The starting design was a nanobody modelled against the BRCT domain of DNA ligase from Mycobacterium leprae.

Target: SVLPTCEGLTIVVTGSLAGFSRDDAKEAIVARGGKVAGSVSKKIAYVVVGDLPGYKYDKAVELGVPILNEDGFRLLLEQGPPVQQVVD

Starting nanobody: QVQLVESGGGLVQAGGSLRLSCAASGFDIDVWRMEWYRQAPGKEREGVAVLSEYGHGTRYADSVKGRFTISRDNAKNTVYLQMNSLKPEDTAVYYCNVFKEREDEDDLDYWGQGTQVTVSA

Co-folded model of the target and the binder:
Amino acid sequence: SVLPTCEGLTIVVTGSLAGFSRDDAKEAIVARGGKVAGSVSKKIAYVVVGDLPGYKYDKAVELGVPILNEDGFRLLLEQGPPVQQVVD
Amino acid sequence: QVQLVESGGGLVQAGGSLRLSCAASGFDIDVWRMEWYRQAPGKEREGVAVLSEYGHGTRYADSVKGRFTISRDNAKNTVYLQMNSLKPEDTAVYYCNVFKEREDEDDLDYWGQGTQVTVSA
């Protein structure tokens, strides 16, 4: 009964989220068609960064992987990746 | 072999205090991330307190700031949650979690079995 807003996405989580344990965040991603990885690589769609993040945050910055904070993560779960809107 | 043994839960009146302990064996707690979570009946599990790797930082849920303190005693290999000014809303099963990110291997993530805290009016 949830939309597959994470379909085709592989996501890494690091740090501590206020509204999710690490397991809760993983379950939320999987329920929406996503995959959770333990390591950051260039194929990762997003790294979700909570408070006091670990080494994976540094790796995401190094490799240029897009980063979401908790609000961005909630938006991703609800609406999926941003859609470029063509106005003309 | 990693083992976590939680203790210190129980029944306490509102306004009272409890100290939860999470005794660890099989690793050195000063290099691991330590967290406390809680889950009340009918509610989702929520994060309560974090002590980051190497003890460099702490974070608390807004609902417990100023009342709860996470700490560690490296000599006893134990992490604590000091809970003061307890409220009925703090009633929950409290879980200890230890976590370590690893560069080229799976992360390590261990949970205690939980300890019940009940705060009566």
């Amino acid at each position: 009964s949830v939309l597959p807003t994470c379909e085709g996405l592989t996501i890494v989580v690091t740090g501590s989220l206020a509204g999710f344990s690490r397991d809760d965040a993983k379950e939320a991603i999987v329920a929406r068609g996503g995959k959770v990885a333990g390591s950051v690589s260039k194929k990762i769609a997003y790294v979700v960064v909570g408070d006091l993040p670990g080494y994976k945050y540094d790796k995401a910055v190094e490799l240029g992987v897009p980063i979401l904070n908790e609000d961005g993560f909630r938006l991703l779960l609800e609406q999926g990746p941003p859609v470029q809107q063509v106005v003309d | 072999q990693v083992q976590l043994v939680e203790s210190g839960g129980g029944l306490v009146q509102a306004g009272g205090s409890l100290r939860l302990s999470c005794a660890a064996s099989g690793f050195d707690i000063d290099v691991w991330r330590m967290e406390w979570y809680r889950q009340a009946p009918g509610k989702e599990r929520e994060g309560v307190a974090v002590l980051s790797e190497y003890g460099h930082g702490t974070r608390y849920a807004d609902s417990v700031k100023g009342r709860f303190t996470i700490s560690r005693d490296n000599a006893k290999n134990t992490v604590y949650l000091q809970m003061n000014s307890l409220k009925p809303e703090d009633t929950a099963v409290y879980y200890c979690n230890v976590f370590k990110e690893r560069e080229d291997e799976d992360d390590l993530d261990y949970w205690g079995q939980g300890t019940q805290v009940t705060v009566s009016a």

Numbering runs sequentially along each chain, with no antibody scheme, and residues belong to the nanobody unless marked as the target's. Every structure and outcome here came from computation, not from experiment.

The nanobody lay across target loops and neighbouring helices. R33 and E35 in CDR1 hydrogen-bonded to target S16, while V50 and S52 in CDR2 rested against target L52. Target R22 met the ring of F99 and formed salt bridges with E35 and D109. The acidic CDR3 also reached target T14, Y55 and K56.

## Trial 1

F99D made the modelled interaction weaker. Aspartate traded the ring's contact with target R22 for a salt bridge, and E101 and D107 also paired with that arginine while E35 let go. With so many acids nearby, a broad surface against the arginine was probably worth more than another charge.

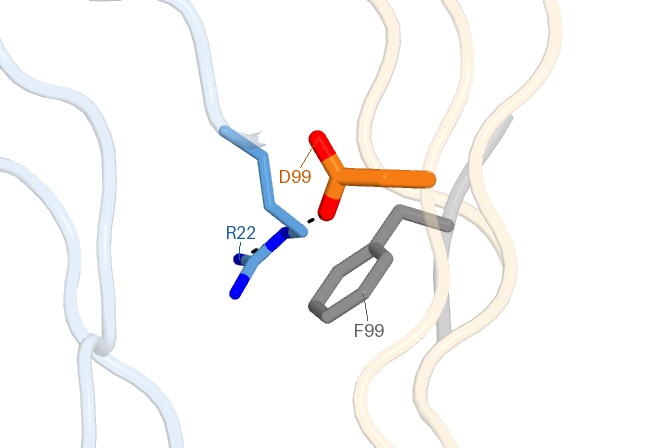
F99D beside target R22, with the old side chain gray, the new one orange and target residues blue. Dashes in these pictures mark polar contacts in a single prediction; the text follows the consensus of the predictions, so the two can differ.

## Trial 2

S52N+E101R+E103I gave a much poorer predicted binder, with no reliable placement on the target. E101 had hydrogen-bonded to target T14 and the backbone of target Y55 and K56. Reversing its charge beside a lysine may have hurt, though the other replacements also altered contact residues.

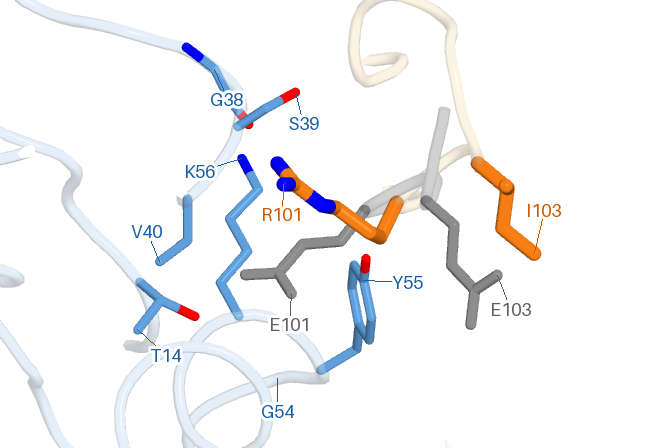
E101R and E103I overlaid on the earlier pose, near target T14, Y55 and K56.

## Trial 3

G47I+V50I+E101I+R102K was predicted to destabilize the complex severely, leaving its geometry uncertain. Isoleucine cannot make the side-chain hydrogen bonds of E101, but the extra bulk at 47 and 50, near target A18 and L52, could also have contributed.

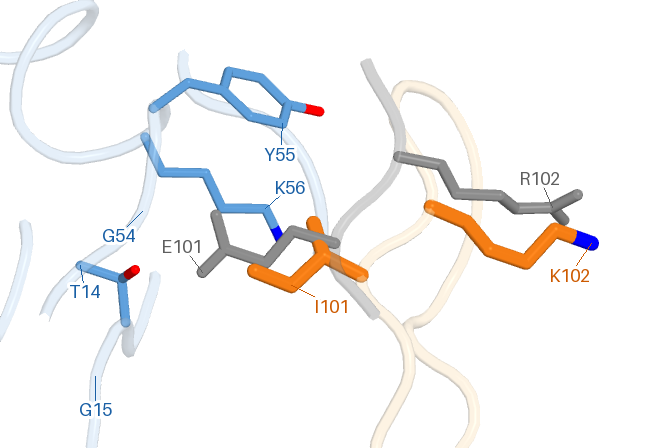
E101I and R102K near target T14, Y55 and K56.

## Trial 4

S52I+R102K+E103T was expected to reduce affinity sharply, and no dependable pose emerged. E101 stayed, so keeping it was not enough. Branched isoleucine may have crowded target L52, or the shorter threonine may have lost the contact E103 made with target Y55.

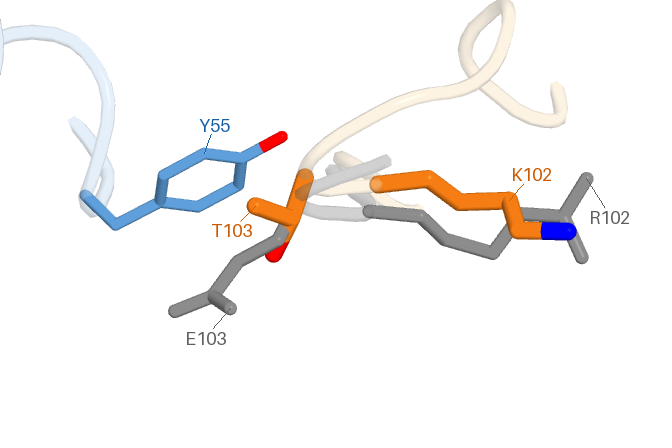
E103T and R102K beside target Y55.

## Trial 5

With L51I+F99E+K100N+E103D, the modelled interaction became far weaker and could not be placed with confidence. L51 and K100 had made no consistent target contact. Losing the ring against target R22 echoed trial 1, although its share of this larger drop is unknown.

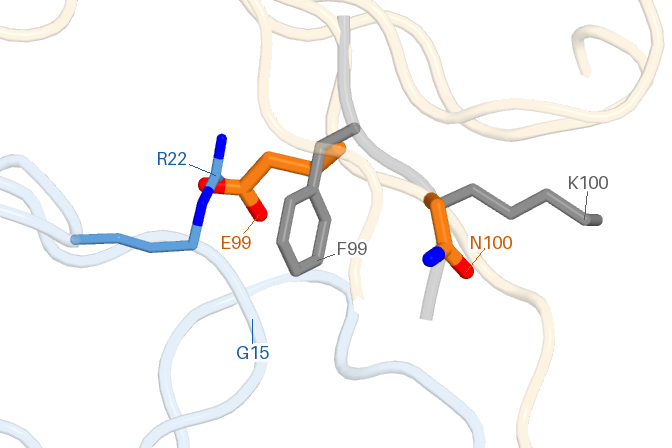
F99E and K100N overlaid on the earlier pose, near target G15 and R22.

## Trial 6

G47F+S52G+E101T was a far poorer predicted binder, without a trustworthy pose. Glycine removed the side chain that had met target L52, and threonine was probably too short to reproduce the hydrogen bonds of E101.

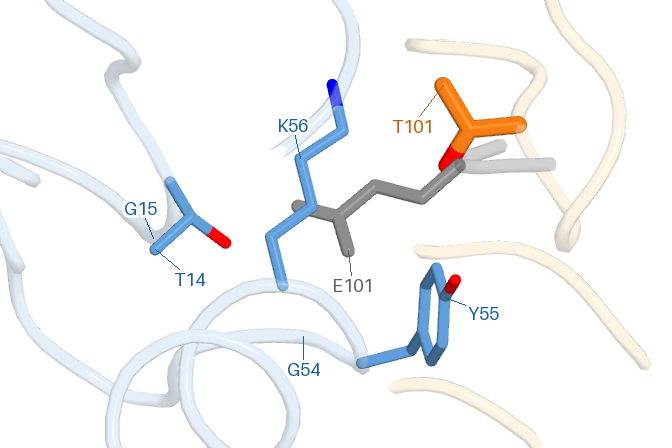
E101T overlaid on the earlier pose, near target T14, Y55 and K56.

## Trial 7

G47M+V50Y+N97W was predicted to destabilize the complex greatly, and its arrangement was unresolved. All three replacements added bulk, plausibly more than the interface could hold. Tryptophan also removed the amide with which N97 had hydrogen-bonded to target R22.

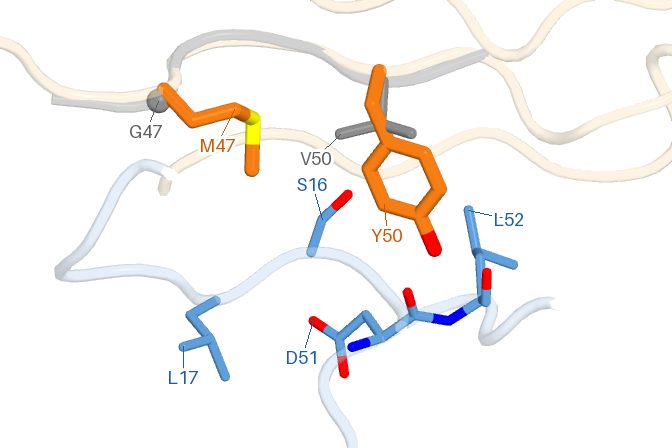
V50Y and G47M overlaid on the earlier pose, near target S16, L17 and L52.

## Trial 8

E53N left predicted affinity essentially unchanged. This CDR2 glutamate had only grazed target G54, and asparagine made no lasting contact, consistent with a peripheral position. The starting design remained the current lead.

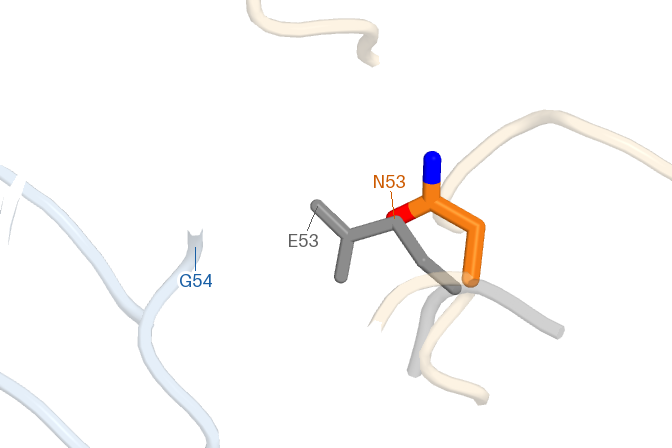
E53N near target G54.

## Trial 9

E46Y+G47L+D107V+D109Q made the modelled interaction stronger and became the current lead. In the framework, G47 had only brushed target A18, whereas leucine nestled against target S16 and A18 and formed a backbone hydrogen bond with the latter. Y46 lightly touched the same alanine.

In CDR3, V107 gave up a salt bridge to target K56 and lay against target R22. Q109 lost its salt bridge to that arginine but hydrogen-bonded to target D23, whose charge had probably repelled the old aspartate. Closer fit and less repulsion may together have outweighed the lost ion pairs.

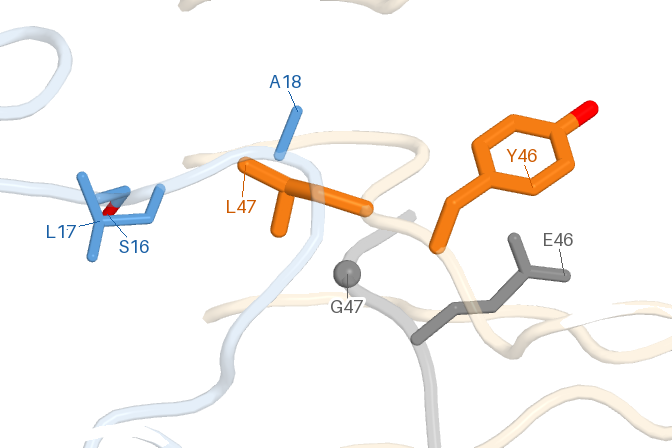
G47L and E46Y beside target S16, L17 and A18.

## Trial 10

L47E+S52H+R102T+E105D was expected to reduce affinity greatly, with no convincing pose. R102 and E105 had been marginal contacts. Likelier causes were a charge where leucine had covered target S16 and A18, or a bulky histidine beside target L52.

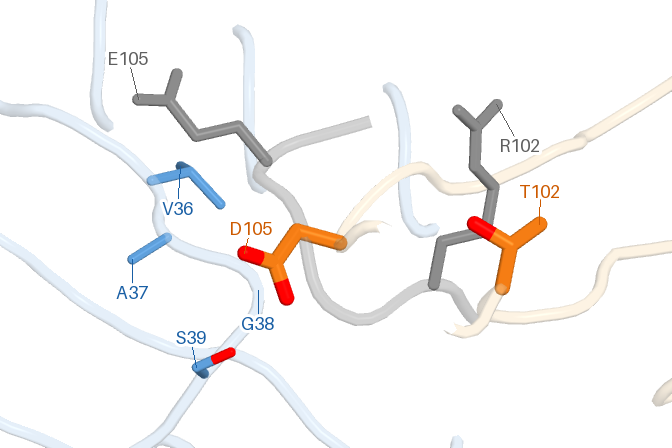
E105D and R102T overlaid on the earlier pose, near target V36 through S39.

## Trial 11

F99W+D104H+E105P produced a better predicted binder and was carried forward as the current lead. Tryptophan kept the contact with target R22 and extended it to target G15. Positions 104 and 105 had scarcely engaged the target before. Now H104 hydrogen-bonded to the backbone of target V36 and lay along target A37 and G38, while P105 met target R22 and V36 and made a backbone hydrogen bond with target K26. Proline may also have stiffened the loop, but no replacement was tested alone.

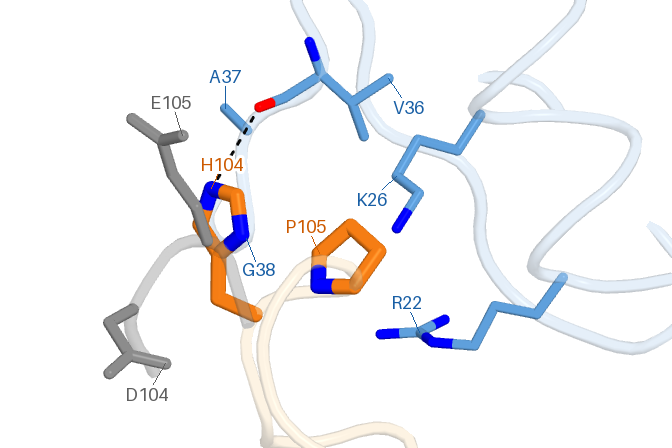
E105P and D104H near target R22, K26 and V36 through G38, with the old binder overlaid on the new pose.

## Trial 12

W99E+H104D+P105E+Q109D was predicted to destabilize the complex markedly, and the pose changed. E99 formed salt bridges with target R22 and K56, and D109 with target R22 and K26. However, positions 104 and 105 lost their hold, and D109 again put negative charge beside target D23. The new ion pairs apparently could not make up for the lost fit.

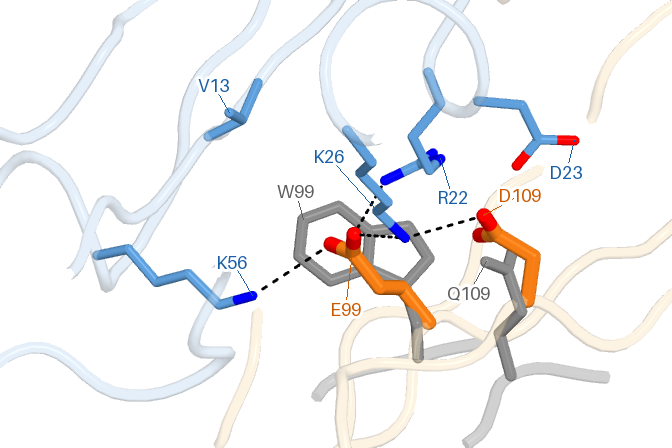
W99E and Q109D near target R22, D23, K26 and K56, with the old binder overlaid on the new pose.

## Trial 13

R102L was expected to enhance affinity, and it joined the current lead. Arginine had only skimmed target Y55, whereas L102 hydrogen-bonded through its backbone to target K56. Nearby, E101 gained a salt bridge with target R22 and E103 settled against target G38, though both gave up backbone hydrogen bonds. The leucine side chain made no evident contact, so the benefit was probably indirect, through loop shape or less positive charge near target K56.

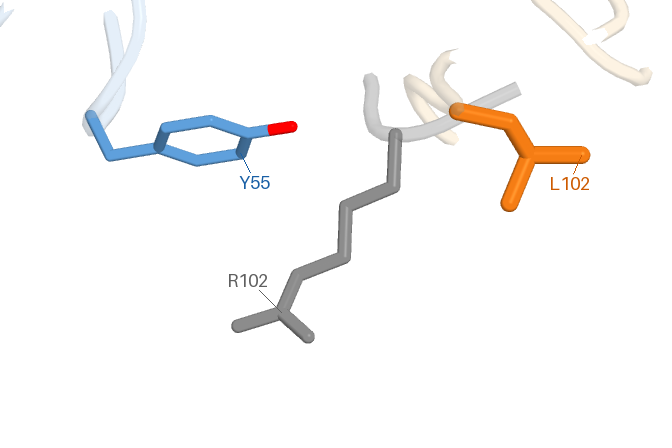
R102L beside target Y55.

## Trial 14

L47I+D106N+V107T left the modelled interaction much weaker. Isoleucine held on to target A18 but lost target S16. In the current lead, D106 made a salt bridge with target K26, touched target V36 and had a backbone hydrogen bond to target K56. Asparagine managed only a hydrogen bond to target K26. T107 still met target R22, so the clearer losses were at 47 and 106.

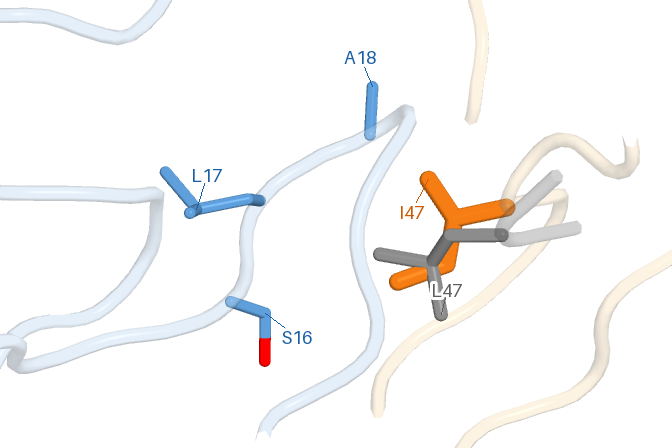
L47I beside target S16, L17 and A18.

## Trial 15

S52N+E103Q+V107D was a considerably poorer predicted binder. N52 nearly lost touch with target L52. Q103 still hydrogen-bonded to target S39 and Y55 but no longer lay against target G38. D107 exchanged valine's nonpolar contact with target R22 for a salt bridge, while D106 slipped from target V36 and K56. Again, an added ion pair came with a looser fit elsewhere.

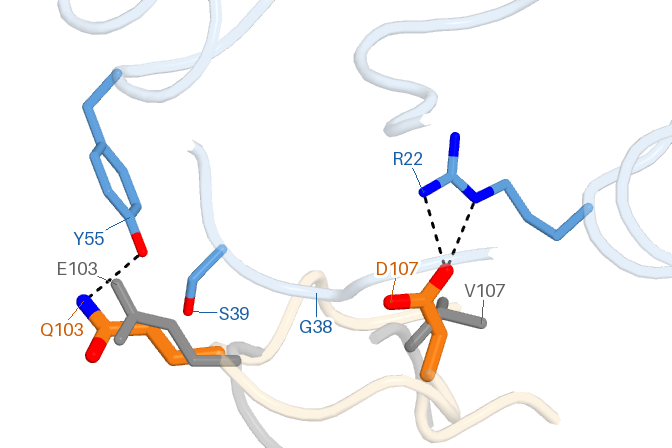
E103Q and V107D near target R22, G38, S39 and Y55.

## Trial 16

D106Y alone was expected to reduce affinity drastically, and no credible pose remained. Tyrosine removed the charge that paired with target K26 and put a large ring where aspartate had fitted against target V36. Together with D106N in trial 14, this suggested a need for a small acid, although charge and size effects were not separated.

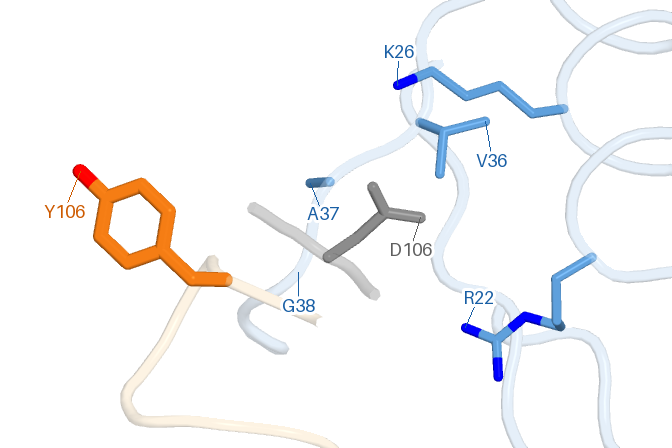
D106Y overlaid on the earlier pose, near target R22, K26 and V36.

## Trial 17

Y46R+V50R+E103D made the modelled interaction far weaker, with the placement uncertain. Y46 had rested on target G19, and V50 against target S16 and L52, where a long, charged arginine seems a poor fit. Aspartate may also have been too short for the hydrogen bonds E103 made to target S39 and Y55.

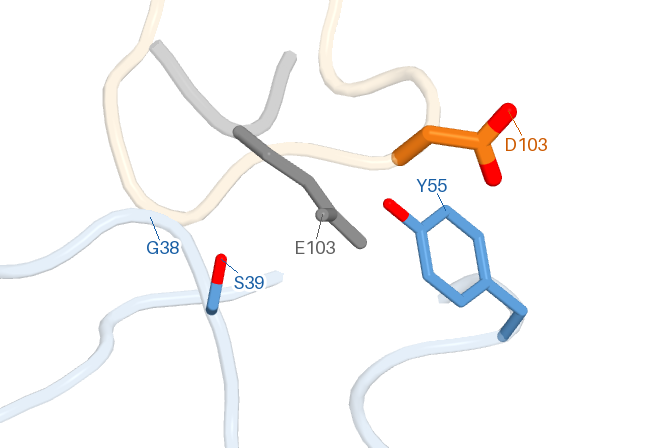
E103D overlaid on the earlier pose, near target G38, S39 and Y55.

## Trial 18

L47G, restoring the original residue, was predicted to destabilize the complex. The backbone hydrogen bond to target A18 survived, but the side-chain contacts with target S16 and A18 vanished. This isolated leucine's contribution and suggested that its value lay in covering that loop.

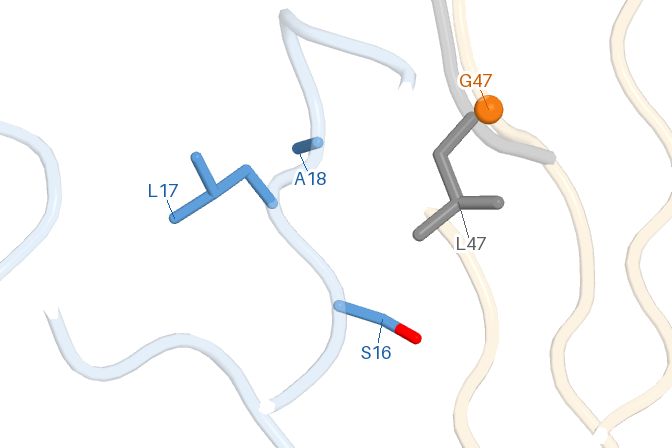
L47G beside target S16, L17 and A18.

## Trial 19

Y46F+S52I+E101K+D106Q gave a much poorer predicted binder that could not be positioned reliably. E101 had hydrogen-bonded to target T14 and the backbone of target G15, and paired with target R22. Lysine there would probably be repelled by target R22 and K56, while glutamine at 106 removed the charge facing target K26. The replacements at 46 and 52 may have added to the loss.

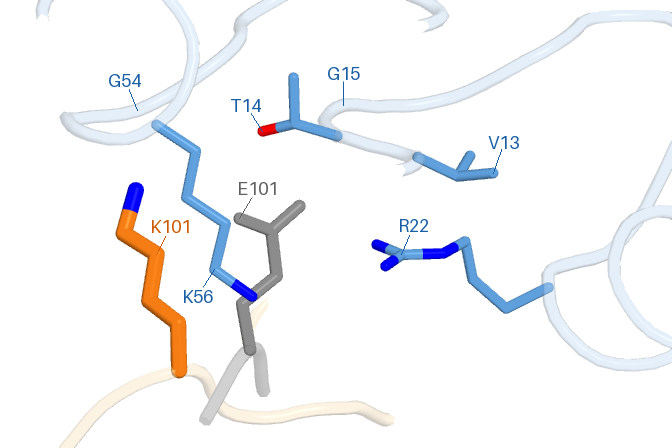
E101K near target T14, G15, R22 and K56.

## What the predictions favor

The best design came from trial 13 and carried E46Y+G47L+F99W+R102L+D104H+E105P+D107V+D109Q. It was a far better predicted binder than the start, with a moderately confident modelled interface.

Final nanobody: QVQLVESGGGLVQAGGSLRLSCAASGFDIDVWRMEWYRQAPGKERYLVAVLSEYGHGTRYADSVKGRFTISRDNAKNTVYLQMNSLKPEDTAVYYCNVWKELEHPDVLQYWGQGTQVTVSA

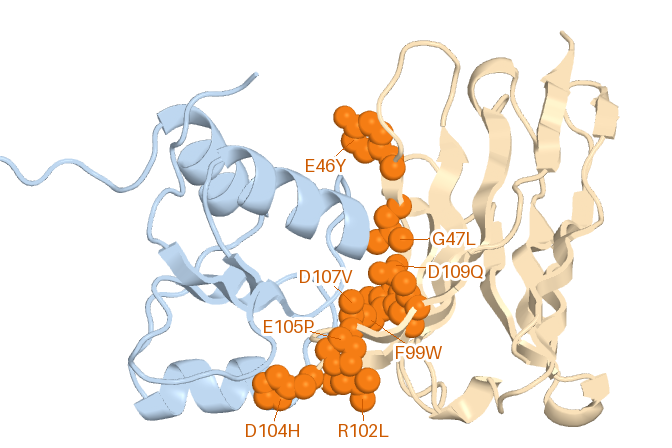
The final complex, with the target pale blue, the binder pale orange and side chains that differ from the start as orange spheres.

The predictions favor surrounding target R22 with an aromatic residue at 99, valine at 107 and glutamate at 101. They also favor leucine at framework position 47 against target S16 and A18, aspartate at 106 facing target K26, and leucine over arginine at 102. Single replacements support the choices at 47, 99, 102 and 106, while the rest are inferred from combinations and contacts.

Elsewhere, the models suggest neutral glutamine at 109 beside target D23, glutamate at 103 reaching target S39 and Y55, and small residues at 50 and 52 against target L52. R33 and E35, never varied, kept their hydrogen bonds to target S16. H104 and P105 arrived with a predicted gain, but their contacts were not evident in the final model.

The changes to avoid, on these predictions, are replacing E101 or D106, crowding target L52, and trading close-fitting side chains for extra acids around target R22. Those acids formed salt bridges, yet the designs carrying them were predicted to bind more weakly.